Side chains that shape a minibinder's interface with a cyanobacterial rhodanese domain

A phenylalanine on one of the target's helices is the landmark of this site, part of a hydrophobic patch that lies near a polar loop of serine, aspartate and arginine. The target is a rhodanese domain-containing protein from Cyanophyceae, and the binder is a helical miniprotein of 82 residues. All structures and outcomes here come from computation, and none has been checked in the lab.

Target sequence: MSPEAKPPTVNQTSLEQTLPIPPEQQMPVSSPQALKQRLEWGEPALTILDARDNESFLEEHITGAMLLEFVEDSLSSMSDDRDIYVYADGEENAKQAAEKLRNKGFNRVSRIEGGLANWKSIAGPTEGRAA

Starting binder: MTLEEFEEALEEFFERFFSKRRRLDGRIYRFLRLGFEQIQEKIKFAYSYLKDPKEKEAVARFIREDFDKFLKRMEKILKKLN

The two are predicted to dock like this:
Amino acid sequence: MSPEAKPPTVNQTSLEQTLPIPPEQQMPVSSPQALKQRLEWGEPALTILDARDNESFLEEHITGAMLLEFVEDSLSSMSDDRDIYVYADGEENAKQAAEKLRNKGFNRVSRIEGGLANWKSIAGPTEGRAA
Amino acid sequence: MTLEEFEEALEEFFERFFSKRRRLDGRIYRFLRLGFEQIQEKIKFAYSYLKDPKEKEAVARFIREDFDKFLKRMEKILKKLN
């Protein structure tokens, strides 16, 4: 599956001087504009989780999002230092989803302000039957 | 392309990529590893979750575009290391 190469020695100064750095993840809440900017930058390690129900996901969801309900049991195999964005129907549900993820050990969980509706209001790309 | 074929191609790419990069800076290694893991997770999600062949084809195309973008990003990063 994954390569078994040993991680190299860390060189934090060289990394900061050599690599372009993506925009930072806003925490504990992200604007849809900030998320869109990171996606346009090309950040490959972004994880977007849709905490709504299955029918809502199939109808329309943020491009590249995965349904949290479906992947929940496999999350324990994911690196806990990845940047996670989560959205749901309403602020309270998004908060609950974010807390669940933090309780599973994920350190970098951010809610998407205003969920799918806010994402669409800035022409964020979506997938699904309605897209 | 079947899920098995796509997974095999991705695993072959991972192995070739890291075998040529025995001593990567730890932050660079983590960045690249997380990117590969995310692409792998998206592929598994698409093939496991979606049942309709037309939906699978659409998502596979999107994942391929993401994969190509990621590869270009990785090549750019690696040029700066050498």

The binder's second helix supplies most of the starting interface. Its F45, S48 and Y49 gather around the landmark, target F70, while its R30, R33, E37 and E41 face target S79, D81 and R82. Binder Q38 reaches the target backbone at L46, and the third helix adds contacts with target T18, L19 and P44, among others. Every mutation below is in the binder, and each mutant is compared with the template, meaning the best design so far.

1. R to L at position 22 leaves predicted binding about the same. This loop position has no lasting contact with the target as either arginine or leucine. Elsewhere, binder R30 gains a hydrogen bond to the backbone of target D81 but also comes close to the like-charged target R108, with no clear net effect. The starting design remains the template.

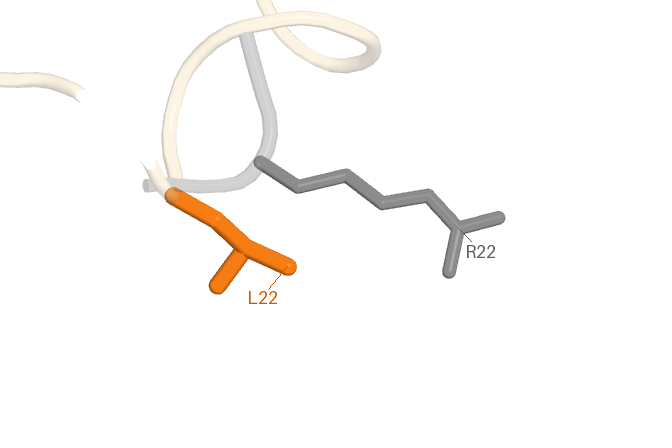
R to L at position 22, with the old binder laid onto the new pose and no target residue near enough to draw; in the close-ups the old side chain is gray, the new one orange and target residues blue. These views use one predicted model apiece and draw its polar contacts as dashes; the description keeps to bonds found in a majority of the models.

2. Y to S at position 29 gives a poorer predicted binder. Y29 is on the second helix but makes no steady contact with the target, and the mutant cannot be placed with confidence, so the contacts do not explain the loss. The ring may support the binder's own structure, and serine is also a weak helix former. Y29 stays.

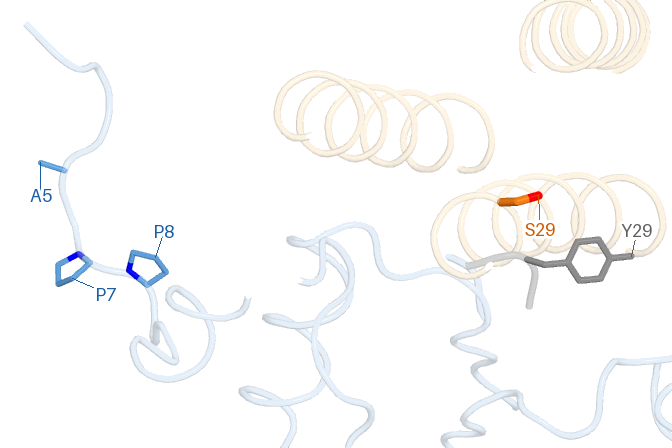
Y to S at position 29, shown with target A5, P7 and P8.

3. With E to D at position 41, the modelled interface improves. The glutamate lies against target M78 and forms a salt bridge with target R82. Aspartate, one methylene shorter, gives up the M78 contact and keeps the salt bridge. A plausible reading is that the charge pair matters most here, and that a shorter, less flexible side chain makes it at lower cost. This mutant becomes the template.

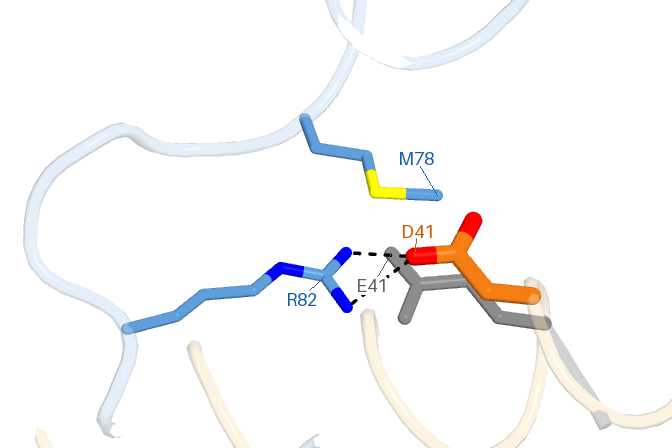
E to D at position 41, shown with target M78 and R82.

4. D to E at position 25 makes no real difference to predicted binding. The mutation lengthens an acidic side chain in the loop before the second helix, and neither version engages the target consistently. It is not carried forward.

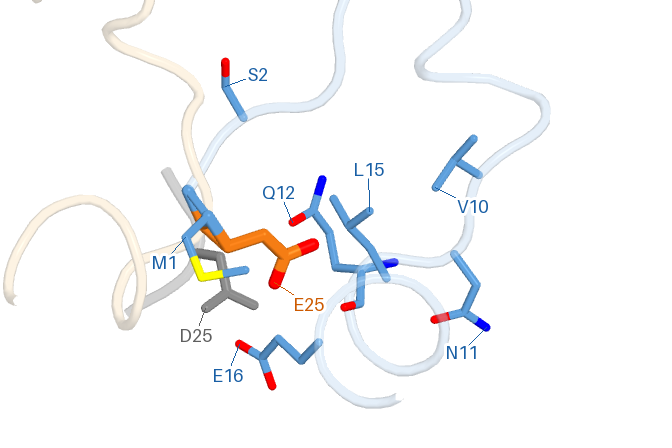
D to E at position 25, shown with target M1, S2, V10, N11, Q12, L15 and E16.

5. The mutant with E to T at position 37 is predicted to bind worse. In the template, E37 on the second helix hydrogen bonds to target S79, and with threonine there is no reliable model of the complex. Threonine has a hydroxyl, but it is short, uncharged and branched close to the backbone, so it probably makes a poor substitute for a carboxylate beside target S79 and R82. The template keeps E37.

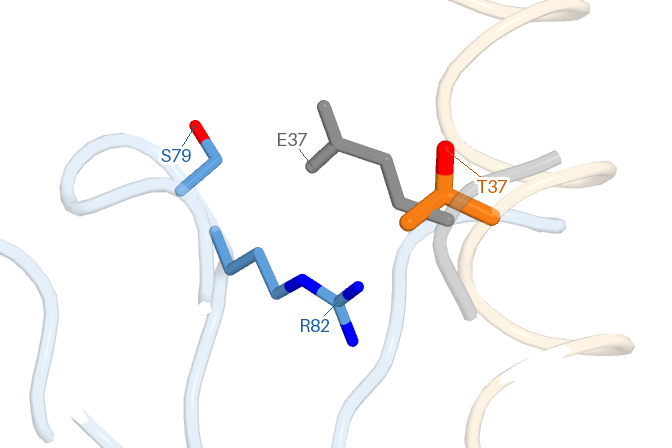
E to T at position 37, shown with target S79 and R82.

6. E to R at position 37 is predicted to weaken binding. The mutation removes the carboxylate that accepts the hydrogen bond from target S79, and the mutant's placement is uncertain. Arginine has plenty of reach, but it would bring positive charge toward target R82, which may well repel it. The mutation is dropped.

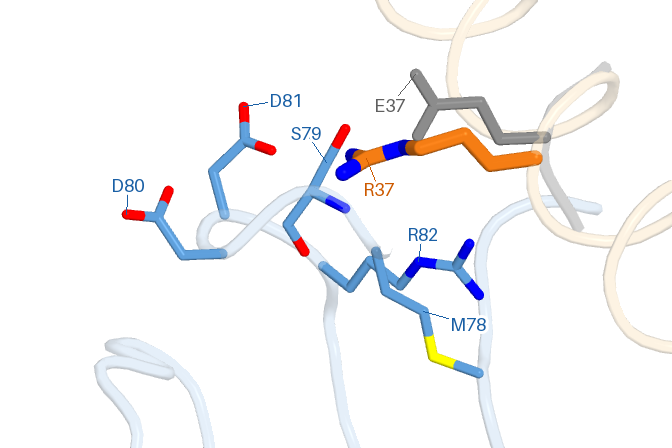
E to R at position 37, with the mutant laid onto the earlier design's pose, shown with target M78, S79, D80, D81 and R82.

7. After E to Y at position 37, the modelled interface deteriorates sharply. No dependable pose emerges to show whether anything replaces the bond to target S79. Like threonine and arginine, tyrosine lacks the negative charge, and its rigid ring may also be hard to fit against this polar loop. E37 again stays.

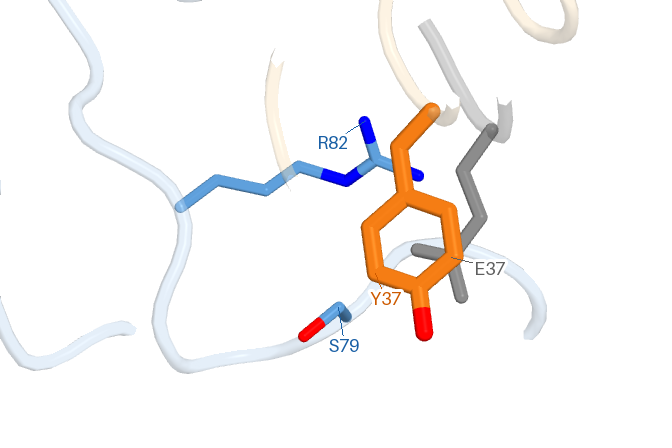
E to Y at position 37, shown with target S79 and R82.

8. F to I at position 45 yields a much poorer predicted binder. F45 sits in the middle of the hydrophobic patch, against target F57, M66, L67, F70 and V71, whereas the isoleucine mutant has no convincing bound arrangement. Both side chains are hydrophobic, so the likely issue is size and shape: a smaller, branched residue cannot cover the same surface or meet the target's rings as phenylalanine does. F45 is retained.

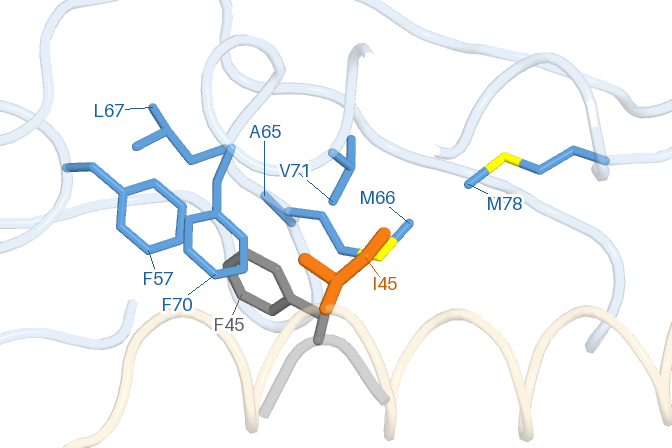
F to I at position 45, with the mutant laid onto the earlier design's pose, shown with target F57, A65, M66, L67, F70, V71 and M78.

9. E to D at position 37 is predicted to bind about as well as the template. The aspartate loses the hydrogen bond to target S79 and only grazes target R82. Meanwhile binder F31 picks up target P20, binder D41 picks up target M78, and binder R30 loses its salt bridge with target D81. Since aspartate is tolerated where threonine, arginine and tyrosine are not, negative charge seems to matter more here than the particular bond to S79. With nothing gained overall, the template keeps its glutamate.

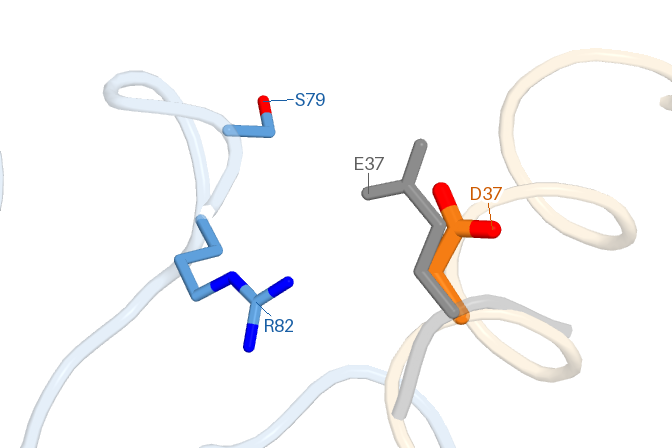
E to D at position 37, shown with target S79 and R82.

10. Together, G to I at position 26, Q to W at position 38 and D to W at position 41 are predicted to weaken binding. G26 has no regular target contact. Q38, however, nestles against target A45, L46 and T47, hydrogen bonding to the backbone of A45 and L46 as well as to T47, and D41 holds the salt bridge with target R82. The mutant cannot be positioned reliably. Tryptophans could crowd this region and would remove the charge pair, but the blame cannot be assigned to any one mutation. None is kept.

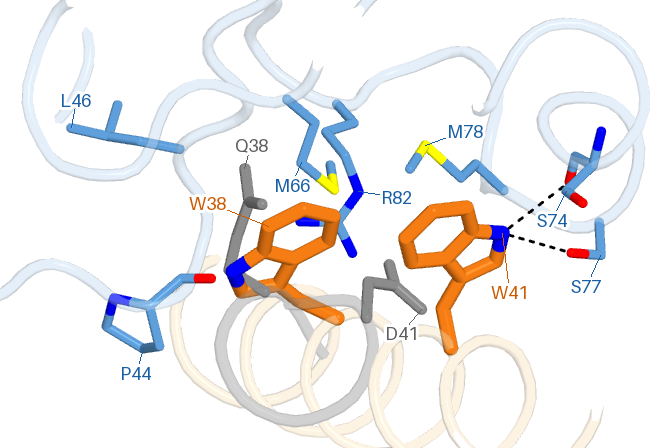
Q to W at position 38 and D to W at position 41, shown with target P44, L46, M66, S74, S77, M78 and R82.

11. K to I at position 69 produces a better predicted binder. Neither side chain at this third-helix position makes a steady contact with the target, so the contacts offer no explanation. An indirect effect, through the binder's own packing or the removal of a positive charge, is possible. The template now carries I69 along with D41.

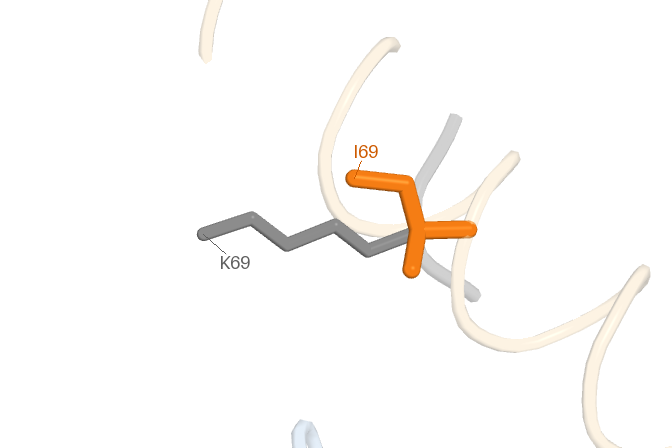
K to I at position 69, with no target residue near enough to draw.

12. The modelled interface improves with the combination of Q to N at position 38, R to F at position 64 and D to L at position 66. Q38 rests on target A45 and L46 and hydrogen bonds to the L46 backbone and to T47. The shorter N38 keeps those bonds, adds one to the backbone of target P44, and rests on P44 and T47 instead. An amide suits such a stretch because it can both donate and accept hydrogen bonds. Positions 64 and 66 have no persistent target contact before or after, and binder F31 loses touch with target W41. N38 offers the most visible explanation, but it is never tried alone, so the gain belongs to the set. All three mutations enter the template.

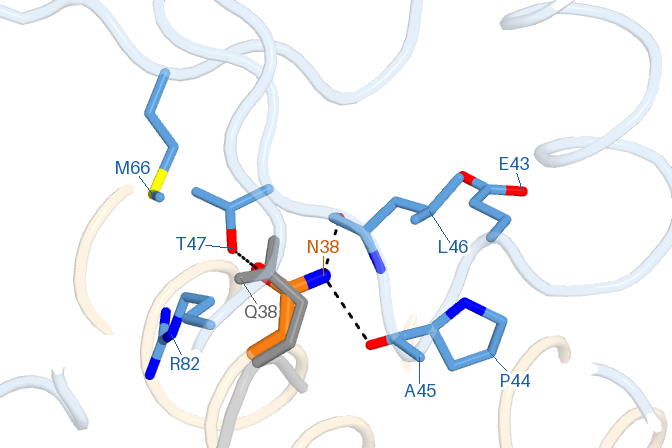
Q to N at position 38, shown with target E43, P44, A45, L46, T47, M66 and R82.

13. G to A at position 35 is predicted to strengthen binding. Glycine hardly reaches target P44 and A45, while alanine's methyl group sits against both. It probably fills a small gap, and alanine also favors a helix more than glycine does. Nearby, binder R30 gains a hydrogen bond to the backbone of target D81 and binder F31 meets target G42, although binder D41 loses contact with target M78. A35 joins the template.

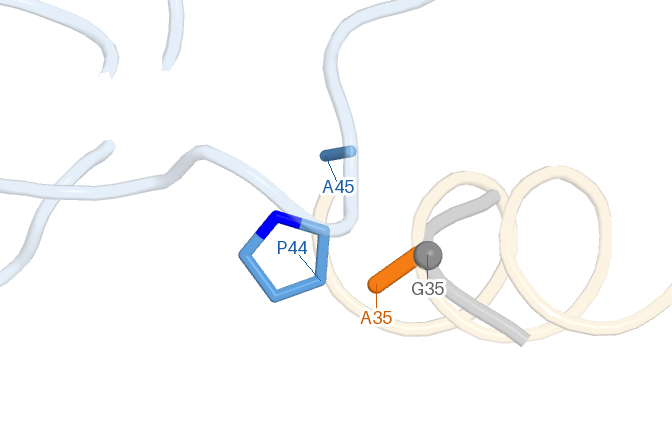
G to A at position 35, shown with target P44 and A45.

14. Combining Y to F at position 49, D to Q at position 68 and F to V at position 70 gives a far poorer predicted binder. F49 still lies against target F57, L58 and F70, but without the hydroxyl it loses the hydrogen bond and contact with target N54. Binder position 70 goes from a ring resting on target P44 to a valine that only brushes it, and position 68 has no steady target contact in either form. Binder F67 also leaves P44, F31 shifts from target G42 to P44, R30 stops packing against target D81, and D41 regains target M78. The lost hydrogen bond and the reduced aromatic cover from the third helix are both plausible causes, and this mutant cannot separate them. The template is unchanged.

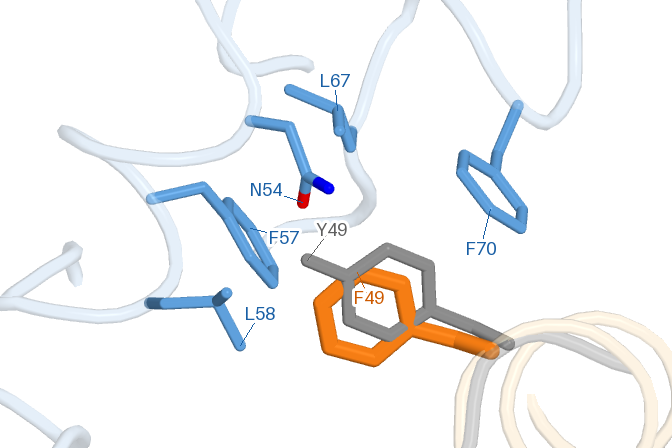
Y to F at position 49, shown with target N54, F57, L58, L67 and F70.

15. With K to M at position 42, the design is predicted to bind much worse. K42 on the second helix lies against target G64, and the methionine mutant has no trustworthy pose. That modest contact does not account for so large a loss. Methionine is similarly long and unbranched, which suggests that lysine's charged tip matters, though no salt bridge to the target is seen. K42 stays.

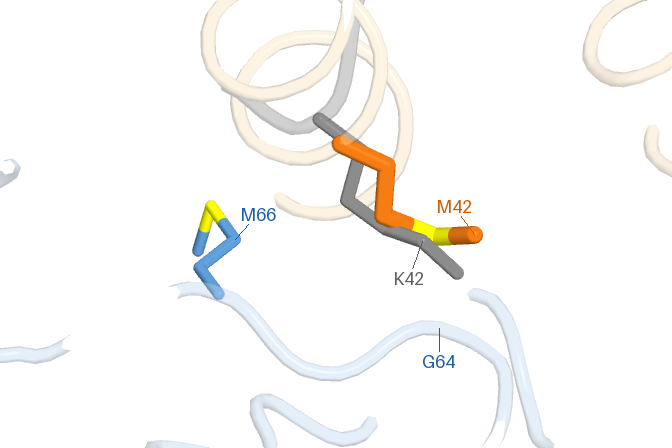
K to M at position 42, with the mutant laid onto the earlier design's pose, shown with target G64 and M66.

16. For E to S at position 15, Y to F at position 49 and E to N at position 75, the modelled interface deteriorates badly. E15 on the first helix and E75 on the third have no lasting target contacts, while Y49 bonds to target N54 and lies against F57, L58 and F70. The mutant's placement is too uncertain to read new contacts from. Both mutants containing F49 fare very poorly, which points toward the tyrosine hydroxyl, but each carries other mutations that could be responsible. These three are discarded.

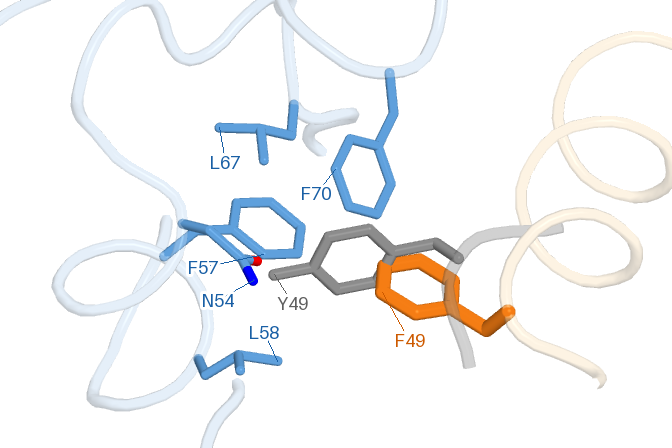
Y to F at position 49, shown with target N54, F57, L58, L67 and F70.

The best design overall is mutant 13, which differs from the start at A35, N38, D41, F64, L66 and I69. It is predicted to bind far better than the starting design, and its interface is modelled with confidence.

Final binder: MTLEEFEEALEEFFERFFSKRRRLDGRIYRFLRLAFENIQDKIKFAYSYLKDPKEKEAVARFIFELFDIFLKRMEKILKKLN

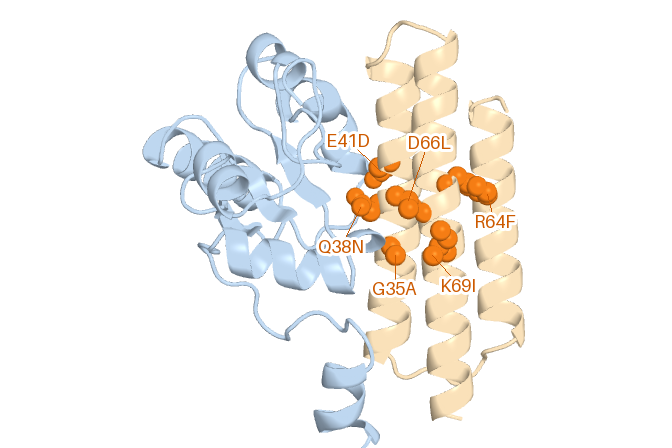
The whole final complex, with the target pale blue, the binder pale orange and side chains that differ from the start as orange spheres.

Against this target, the predictions favor aromatic side chains on the hydrophobic patch: phenylalanine at binder position 45, spanning target F57, M66, L67, F70 and V71, and probably tyrosine at 49, whose hydroxyl reaches target N54. At the polar loop they favor acids, with glutamate or aspartate at 37 and aspartate at 41 paired with target R82. Binder R30 and R33 complement target D81 in the final model, though neither is varied.

Along target P44 to T47, the favored side chains are small and close-fitting: alanine at binder position 35 and, with less certainty, asparagine at 38. Binder F67 and F70 also cover target P44, while I28, M74 and I77 meet target L19. Hydrophobic residues at binder positions 64, 66 and 69 accompany predicted gains without steady target contacts, and only I69 is tried alone.

The predictions argue against losing the negative charge at binder position 37, shrinking F45 to isoleucine, or replacing K42 with methionine or Y29 with serine. On the weaker evidence of combined mutations, they also argue against tryptophans at 38 and 41, removing the hydroxyl of Y49, and trimming binder F70 to valine.